# A nanobody against an orphan protein from Paraglaciecola

Target, a Paraglaciecola orphan protein or possibly one domain of it: MKLIVGIIAGLVVFNSAANQSTNSAGSLNSTELVKIKKHYEQCVFEKGKLILKKSNLRDAMDFAPLACKKDLLQAKKYFLDRSMKIEVIEQLVDSIEEGIKIDLANELIKTF

Starting nanobody (numbered sequentially, like the target): EVQLVESGGGLVQAGGSLRLSCVASGISVNLGAMAWYRQPPGNERDWVATIYKEDTFYADSVKGRFTVSRDNAKNTLYLQMNSLEPEDTATYYCWDYYRIIWGQGTLVTVSS

Computed backbone of the complex, before any changes:
């Protein structure tokens, strides 16, 4: 049936064949995830640059991600809203935080 | 530029095996969480498997039959698919959670 296939926004998944909407019902809508990631990245880079200017690289690396934890939790909320398994969500959130730390380090090194 | 390219799809009889490859460029496959998703004909994309560090996670429908892995030297993510069933027929996509990118997909057709 054409109209009932998992495209109904936010609707509980139908079954294994009609498919669990946990990952299919826009769960990986690139536009929404990109916006969330951009907010997190902008916050971390802005805080990191500020801390580096007023203190040192170690403090910037340690505290910029912490200062932006609210934005990271928006990514967690995004995954939770799509009913992903909690143990997978925890790994994904950790992965995002580790990725941003790598990108922050690369961004700050440009100033040397 | 970050890019993911899947390959290894094809026609296989039920009970058979295939190994899919996802070659990454511009990003290391071992830095963040990566996943396989699949899109059955006429349906939404469904989560199949996720890998992050040494942890792997699987959808219930593929546990015990599919194995996700990576080869850091070749910068390649793999999906080993055993005991294939007609319900596994889909286009399979590689996904990077941090960069928020998809591959182009590779078609797997399992005939009964």
């Amino acid at each position: 049936m054409k109209l009932i296939v998992g495209i109904i926004a936010g609707l509980v998944v139908f079954n294994s064949a009609a498919n669990q909407s946990t990952n299919s019902a826009g769960s990986l809508n690139s536009t929404e995830l990109v916006k969330i990631k951009k907010h997190y990245e902008q916050c971390v880079f802005e805080k990191g640059k500020l801390i580096l200017k007023k203190s040192n690289l170690r403090d910037a690396m340690d505290f910029a991600p912490l200062a932006c934890k609210k934005d990271l939790l928006q990514a967690k909320k995004y995954f939770l809203d799509r009913s992903m398994k909690i143990e997978v969500i925890e790994q994904l959130v950790d992965s995002i935080e580790e990725g941003i730390k790598i990108d922050l380090a690369n961004e700050l090194i440009k100033t040397f | 530029e970050v890019q993911l390219v899947e390959s290894g799809g094809g026609l296989v009889q039920a009970g058979g095996s295939l190994r899919l490859s996802c070659v990454a460029s511009g990003i290391s496959v071992n830095l963040g969480a990566m996943a396989w998703y699949r899109q059955p004909p006429g349906n939404e994309r469904d989560w199949v498997a996720t890998i992050y560090k040494e942890d792997t996670f699987y959808a219930d429908s593929v546990k015990g039959r599919f194995t996700v892995s990576r080869d850091n030297a070749k910068n390649t993510l793999y999906l080993q698919m055993n005991s294939l069933e007609p319900e596994d027929t889909a286009t399979y996509y590689c996904w990077d959670y941090y960069r928020i990118i998809w591959g182009q997909g590779t078609l797997v057709t399992v005939s009964s």

All structures were computed, and every gain, loss or tie in binding was a prediction rather than a measurement.

## CDR3 and the target's helices

With Tyr97→Ile included, the binder was predicted to fall far below the parent, the best design so far. This CDR3 tyrosine had packed against the target's Phe79 and Leu92, whereas the mutant could not be placed reliably. Branched isoleucine was probably a poor replacement for a long, flat ring.

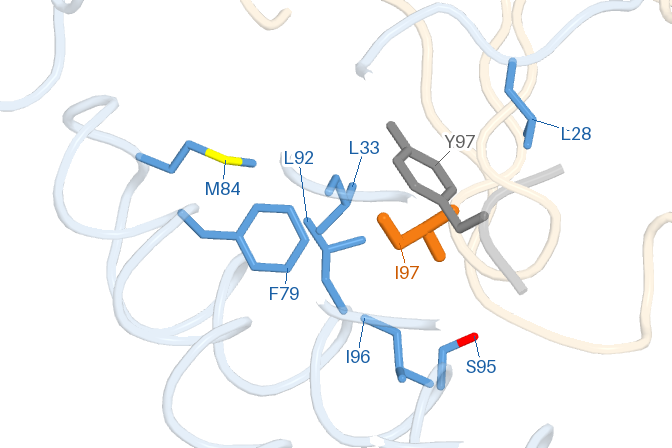
Tyr97→Ile near target Phe79 and Leu92, with the old side chain gray, the new one orange and target residues blue. Here and below, any dashes link polar atoms that lie close in one sampled model; the text counts only contacts that most of the models share.

The Arg99→Asn mutant's predicted binding was weaker than the parent's. In CDR3, Arg99 had formed a salt bridge with target Asp103 while lying close to the like-charged target Lys37. No dependable complex emerged with asparagine, suggesting that the bridge was worth more than the repulsion cost.

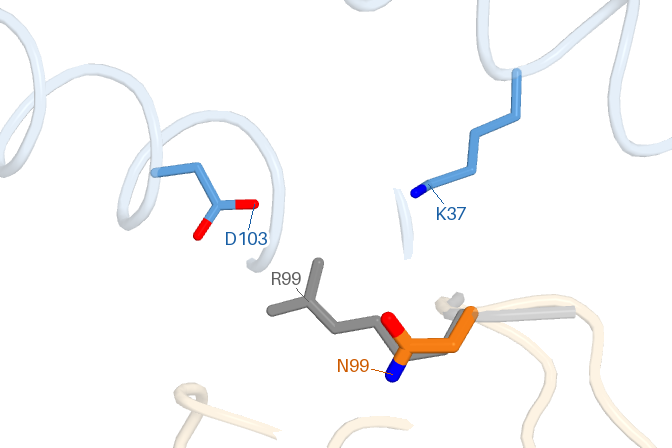
Arg99→Asn with target Lys37 and Asp103.

Trp95→Asn, set against the parent, was predicted to be worse. The CDR3 tryptophan had rested on the target's Leu28 and Leu33, and the mutant's placement was uncertain. A small polar amide presumably could not cover leucine as an aromatic ring did.

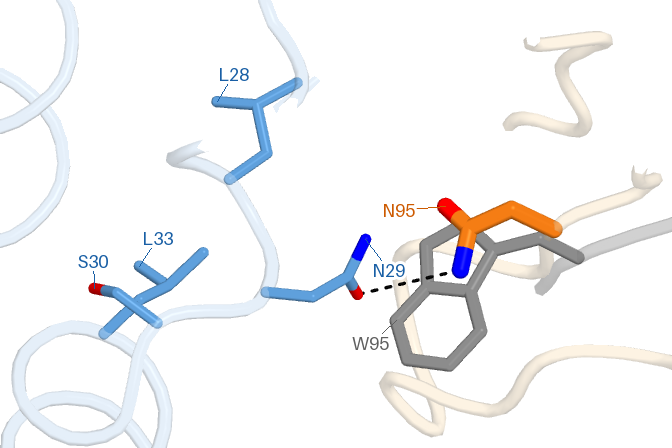
Trp95→Asn with target Leu28, Ser30 and Leu33.

A binder carrying Arg99→Gly was expected to trail the parent by a wide margin. It yielded no trustworthy model of the complex. Glycine, like asparagine, removed the charge that paired with target Asp103, and its added flexibility may also have loosened CDR3.

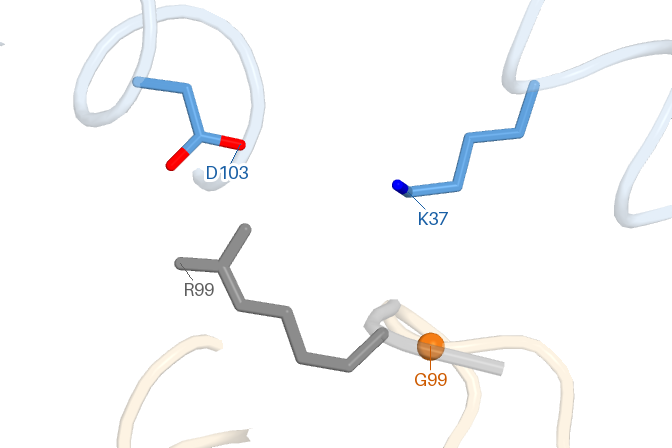
Arg99→Gly with target Lys37 and Asp103.

## CDR1 and CDR3 around target Leu92 and Ser95

The Ala33→Tyr mutant's computed binding fell far short of the parent's. Ala33, in CDR1, had hydrogen-bonded through its backbone to target Ser95, and the mutant had no clear binding position. With the backbone so close to the helix, there was probably little room for a ring.

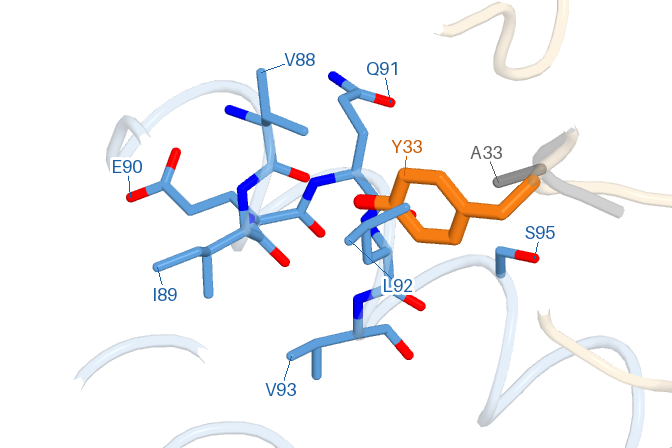
Ala33→Tyr, laid onto the parent's pose, near target Gln91, Leu92 and Ser95.

For Tyr97→Leu versus the parent, the prediction was much weaker binding. No reliable arrangement replaced the tyrosine's packing on target Phe79 and Leu92. Since both leucine and isoleucine had fared badly, hydrophobicity alone seemed insufficient here.

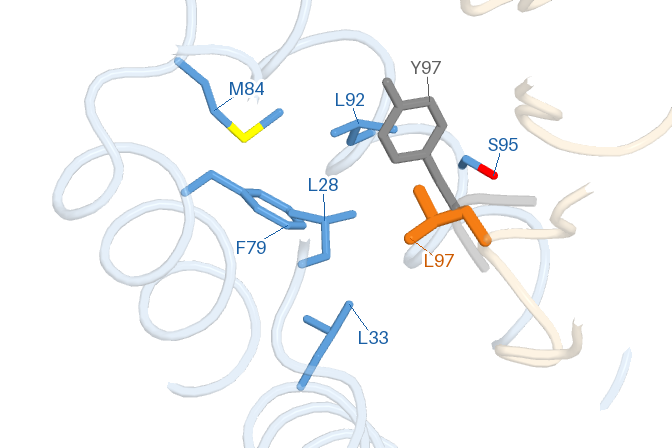
Tyr97→Leu near target Phe79 and Leu92.

With Tyr98→Val in place, the binder was predicted to underperform the parent severely. This CDR3 tyrosine had lain against the target's Lys37, Ile96, Gly99, Ile100 and Asp103, and had hydrogen-bonded to that aspartate. The mutant could not be positioned with confidence, and valine likely lacked both the reach and the polar tip for this site.

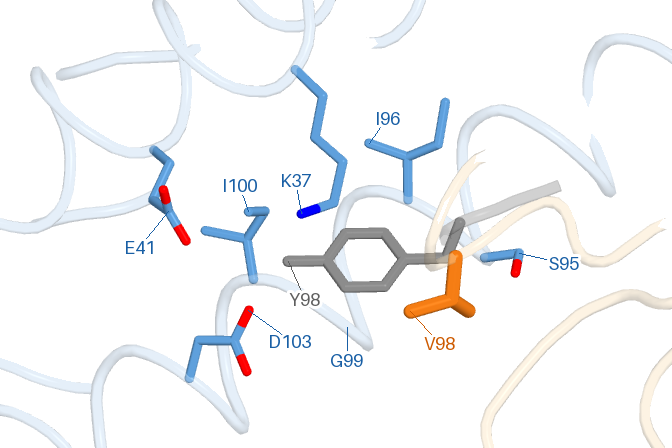
Tyr98→Val among target Lys37, Ile96, Gly99, Ile100 and Asp103.

## CDR2 and CDR3 across the binding face

The Thr50→Asp mutant's predicted binding roughly paralleled the parent's, and the substitution was not kept. Thr50, in CDR2, had only grazed target Val88 and Leu92, and the aspartate grazed just Val88.

The binder shifted, bringing its Leu31 against target Ile102. Meanwhile its Trp47 left target Val88, and target Lys85 lost both the backbone hydrogen bond from binder Tyr58 and the salt bridge with binder Asp60. These gains and losses may have offset one another.

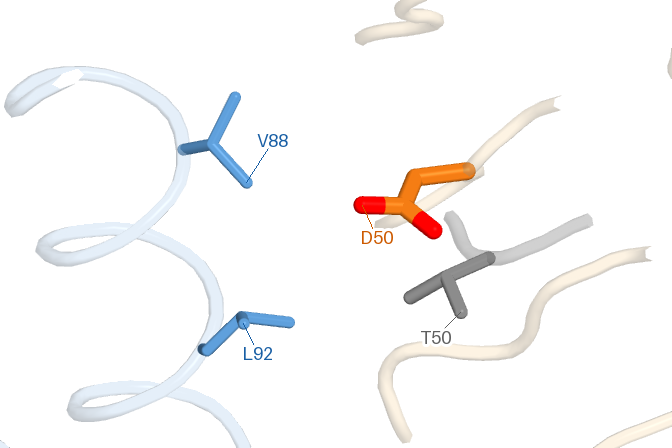
Thr50→Asp with target Val88 and Leu92.

Trp95→Phe, compared with the parent, was predicted to bind better, and this mutant became the new parent. Tryptophan had packed on target Leu28 and Leu33, while phenylalanine packed on Leu28 alone. The contacts did not explain the gain, though a smaller aromatic ring may have fitted more comfortably.

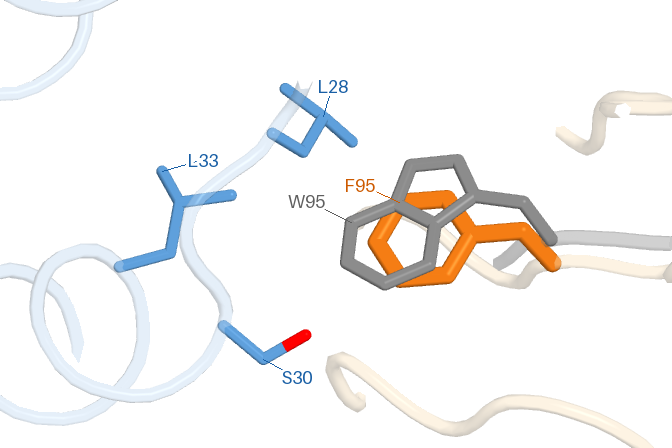
Trp95→Phe with target Leu28, Ser30 and Leu33.

Once Lys53→Met was added, the binder was expected to underperform the parent, which now carried Phe95. The CDR2 lysine had formed a salt bridge with target Asp94. Methionine made no lasting contact with the target and the binder moved, so the charge appeared to matter more than side-chain length.

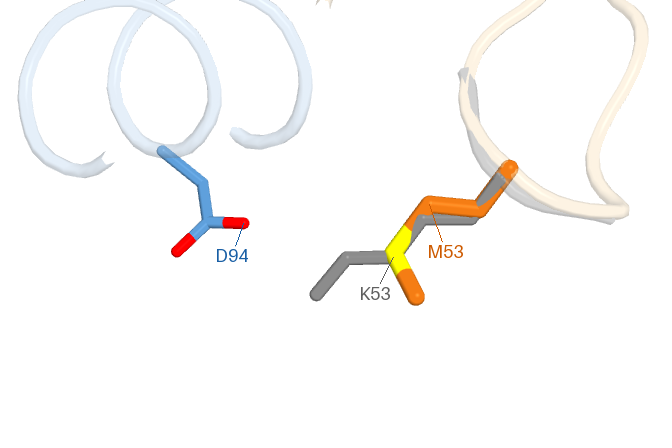
Lys53→Met with target Asp94.

The Tyr98→Ser mutant's modelled binding was far weaker than the parent's, and its position on the target was unresolved. Serine retained a hydroxyl but was probably too short to carry it to target Asp103. It also offered little to replace the ring's packing against target Lys37, Ile96, Gly99 and Ile100.

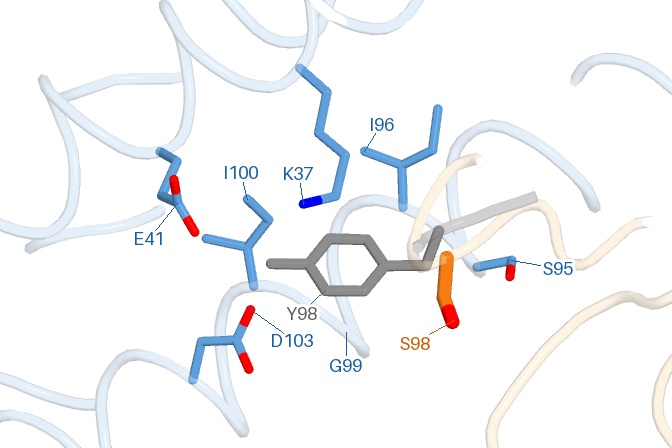
Tyr98→Ser among target Lys37, Ile96, Gly99, Ile100 and Asp103.

Phe95→Leu, judged against the parent, came out much worse in the prediction. Phenylalanine had packed on target Leu28, but leucine gave no credible complex. Together with the asparagine result, this pointed to a need for an aromatic ring, beyond simple hydrophobicity.

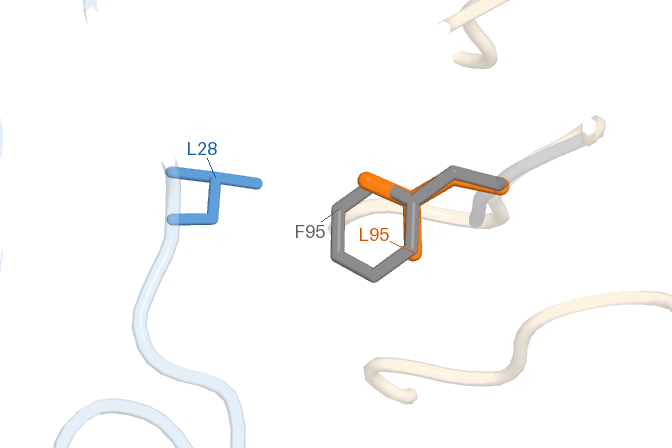
Phe95→Leu, laid onto the parent's pose, beside target Leu28.

With Ile100→Met included, the binder was predicted to lag far behind the parent. Its CDR3 isoleucine had nestled against the target's Ser30, Leu33, Val34 and Lys37, and the mutant could not be seated reliably. The compact, branched shape may have suited that helix surface better than a long, flexible chain.

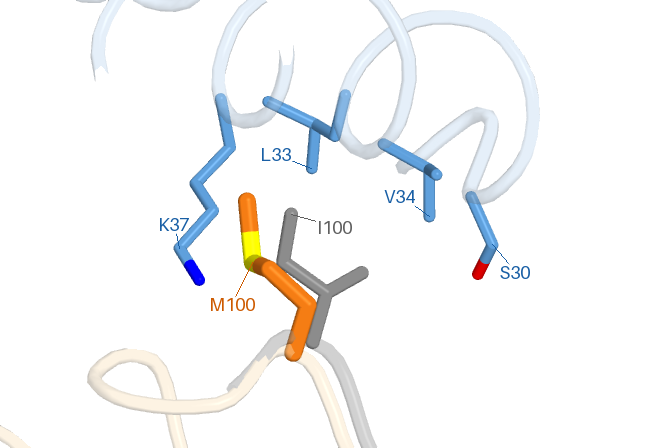
Ile100→Met, laid onto the parent's pose, with target Ser30, Leu33, Val34 and Lys37.

## The CDR loops along the Gln91–Asp103 helix

The Ala33→Tyr mutant, remade on the Phe95 parent, was predicted to bind far more weakly than that parent. Again no dependable complex was found. The smaller ring at binder position 95 had apparently not made room for bulk next to Ala33's backbone hydrogen bond with target Ser95.

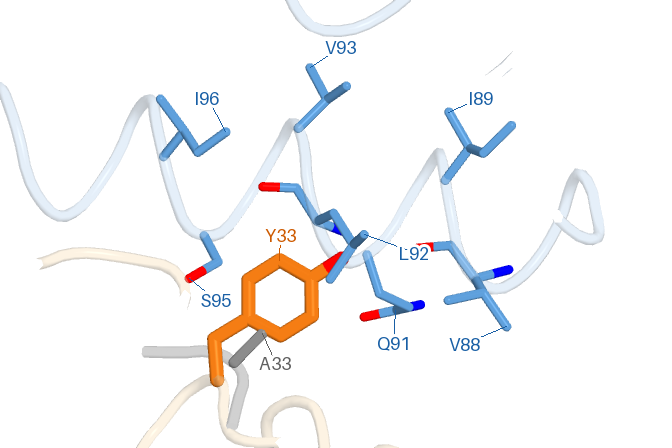
Ala33→Tyr, laid onto the Phe95 parent's pose, near target Gln91, Leu92 and Ser95.

Tyr98→Val was also retested against this parent, and the prediction was much worse binding. As before, the mutant had no convincing placement. The tyrosine's broad packing and its hydrogen bond to target Asp103 seemed important with either ring at binder position 95.

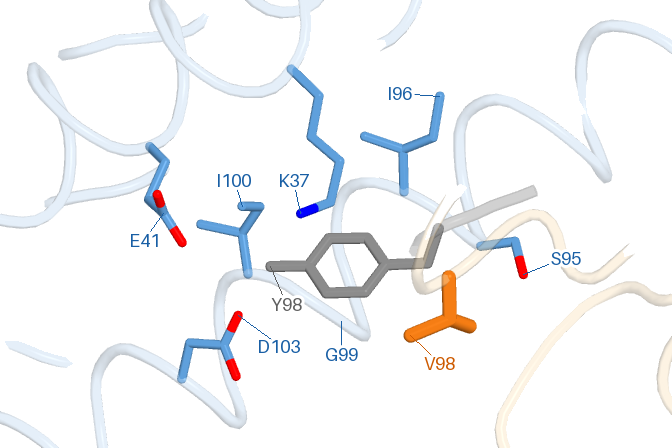
Tyr98→Val among target Lys37, Ile96, Gly99, Ile100 and Asp103.

With Asp55→Asn included, the binder was predicted to outbind the parent, and the substitution was carried forward alongside Phe95. This CDR2 aspartate had hydrogen-bonded to target Gln91 in the starting design but only brushed it in the parent. Asparagine restored that bond. Its neutral amide can both donate and accept hydrogen bonds, which plausibly made it the better partner for glutamine.

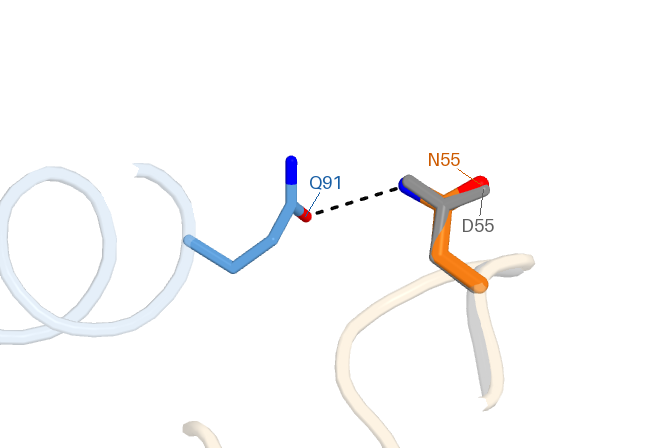
Asp55→Asn with target Gln91.

The Tyr97→Phe mutant's computed binding underperformed the parent's. In this parent, Tyr97 packed only on target Leu92, whereas phenylalanine also reached target Leu28 and Phe79. However, the binder's neighbouring Tyr98 lost its packing on target Ile96. Keeping the ring apparently limited the damage relative to isoleucine or leucine, but the hydroxyl may have helped position the loop.

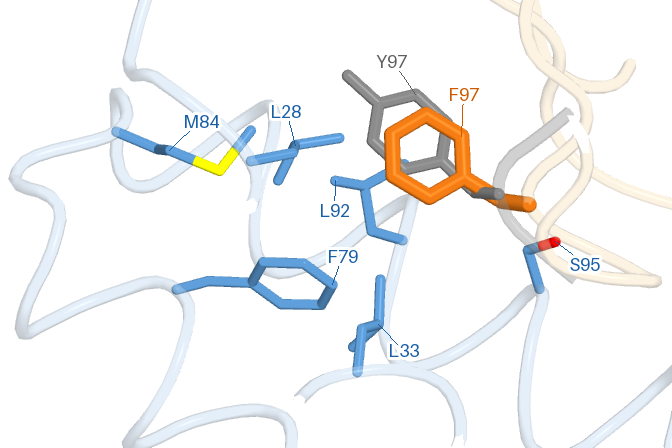
Tyr97→Phe near target Leu28, Phe79 and Leu92.

For Tyr98→Gly against the parent, the predicted loss was large. Besides packing between the helices, the tyrosine had hydrogen-bonded to target Asp103 and to the backbone of target Gly99. With the side chain gone, no reliable complex remained, consistent with the valine and serine results.

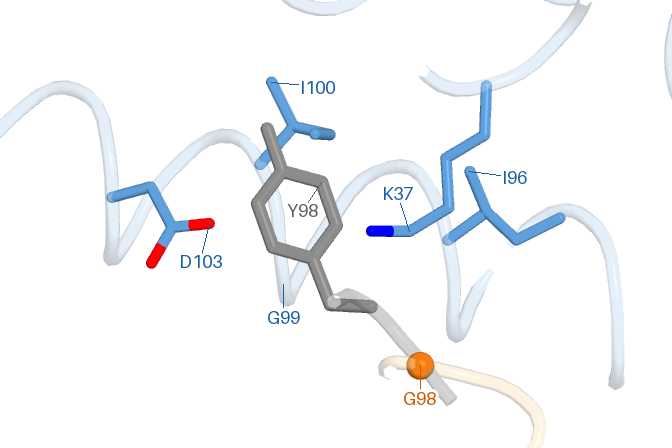
Tyr98→Gly among target Lys37, Ile96, Gly99, Ile100 and Asp103.

A binder carrying Gly32→Phe was expected to outperform the parent, and the substitution was kept. The CDR1 glycine had made only glancing contact with target Ser95. The binder shifted, and the new ring packed on target Gly99. A glycine leaves a bare patch on a helix, which probably suited a flat aromatic side chain.

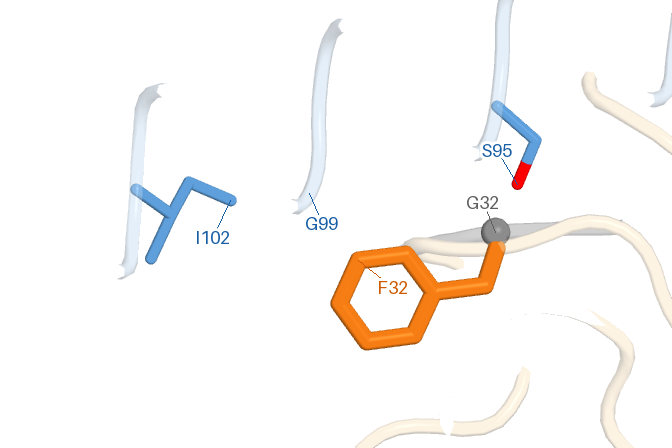
Gly32→Phe, with the old binder laid onto the new pose, near target Ser95, Gly99 and Ile102.

## The whole interface

The best design combined Trp95→Phe, Asp55→Asn and Gly32→Phe. It was predicted to bind far better than the starting nanobody, and its interface was modelled with confidence.

Final nanobody: EVQLVESGGGLVQAGGSLRLSCVASGISVNLFAMAWYRQPPGNERDWVATIYKENTFYADSVKGRFTVSRDNAKNTLYLQMNSLEPEDTATYYCFDYYRIIWGQGTLVTVSS

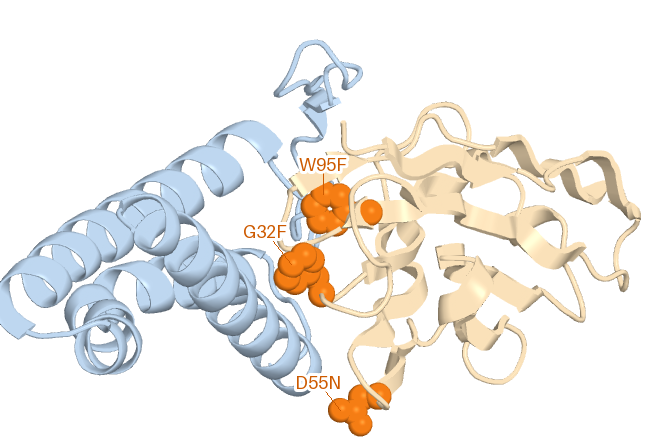
The final complex, with the target pale blue, the binder pale orange and side chains that differ from the start as orange spheres.

The predictions favored a CDR3 built on specific side-chain shapes. The binder's Tyr98 packed among target Lys37, Ile96, Gly99 and Ile100 and hydrogen-bonded to target Asp103. Tyrosine was also preferred at binder position 97, on target Leu92, and phenylalanine at 95, on target Leu28. Branched isoleucine suited binder position 100, against target Leu33 and Val34.

Along the target's Gln91–Asp103 helix, the predictions favored positive charges facing the aspartates: binder Lys53 for Asp94 and binder Arg99 for Asp103. They also favored a neutral amide at binder position 55 for target Gln91, a ring at 32 over target Gly99, and a small residue at 33 beside target Ser95. Binder position 50 tolerated aspartate without predicted benefit. The binder's Tyr37, Trp47, Tyr52, Phe57, Tyr58, Asp60 and Trp102 also contacted the target but were never varied.

The changes to avoid, on these predictions, were removing an aromatic ring at binder position 95, 97 or 98, dropping Tyr97's hydroxyl, neutralizing Lys53 or Arg99, exchanging the binder's Ile100 for methionine, and crowding its position 33.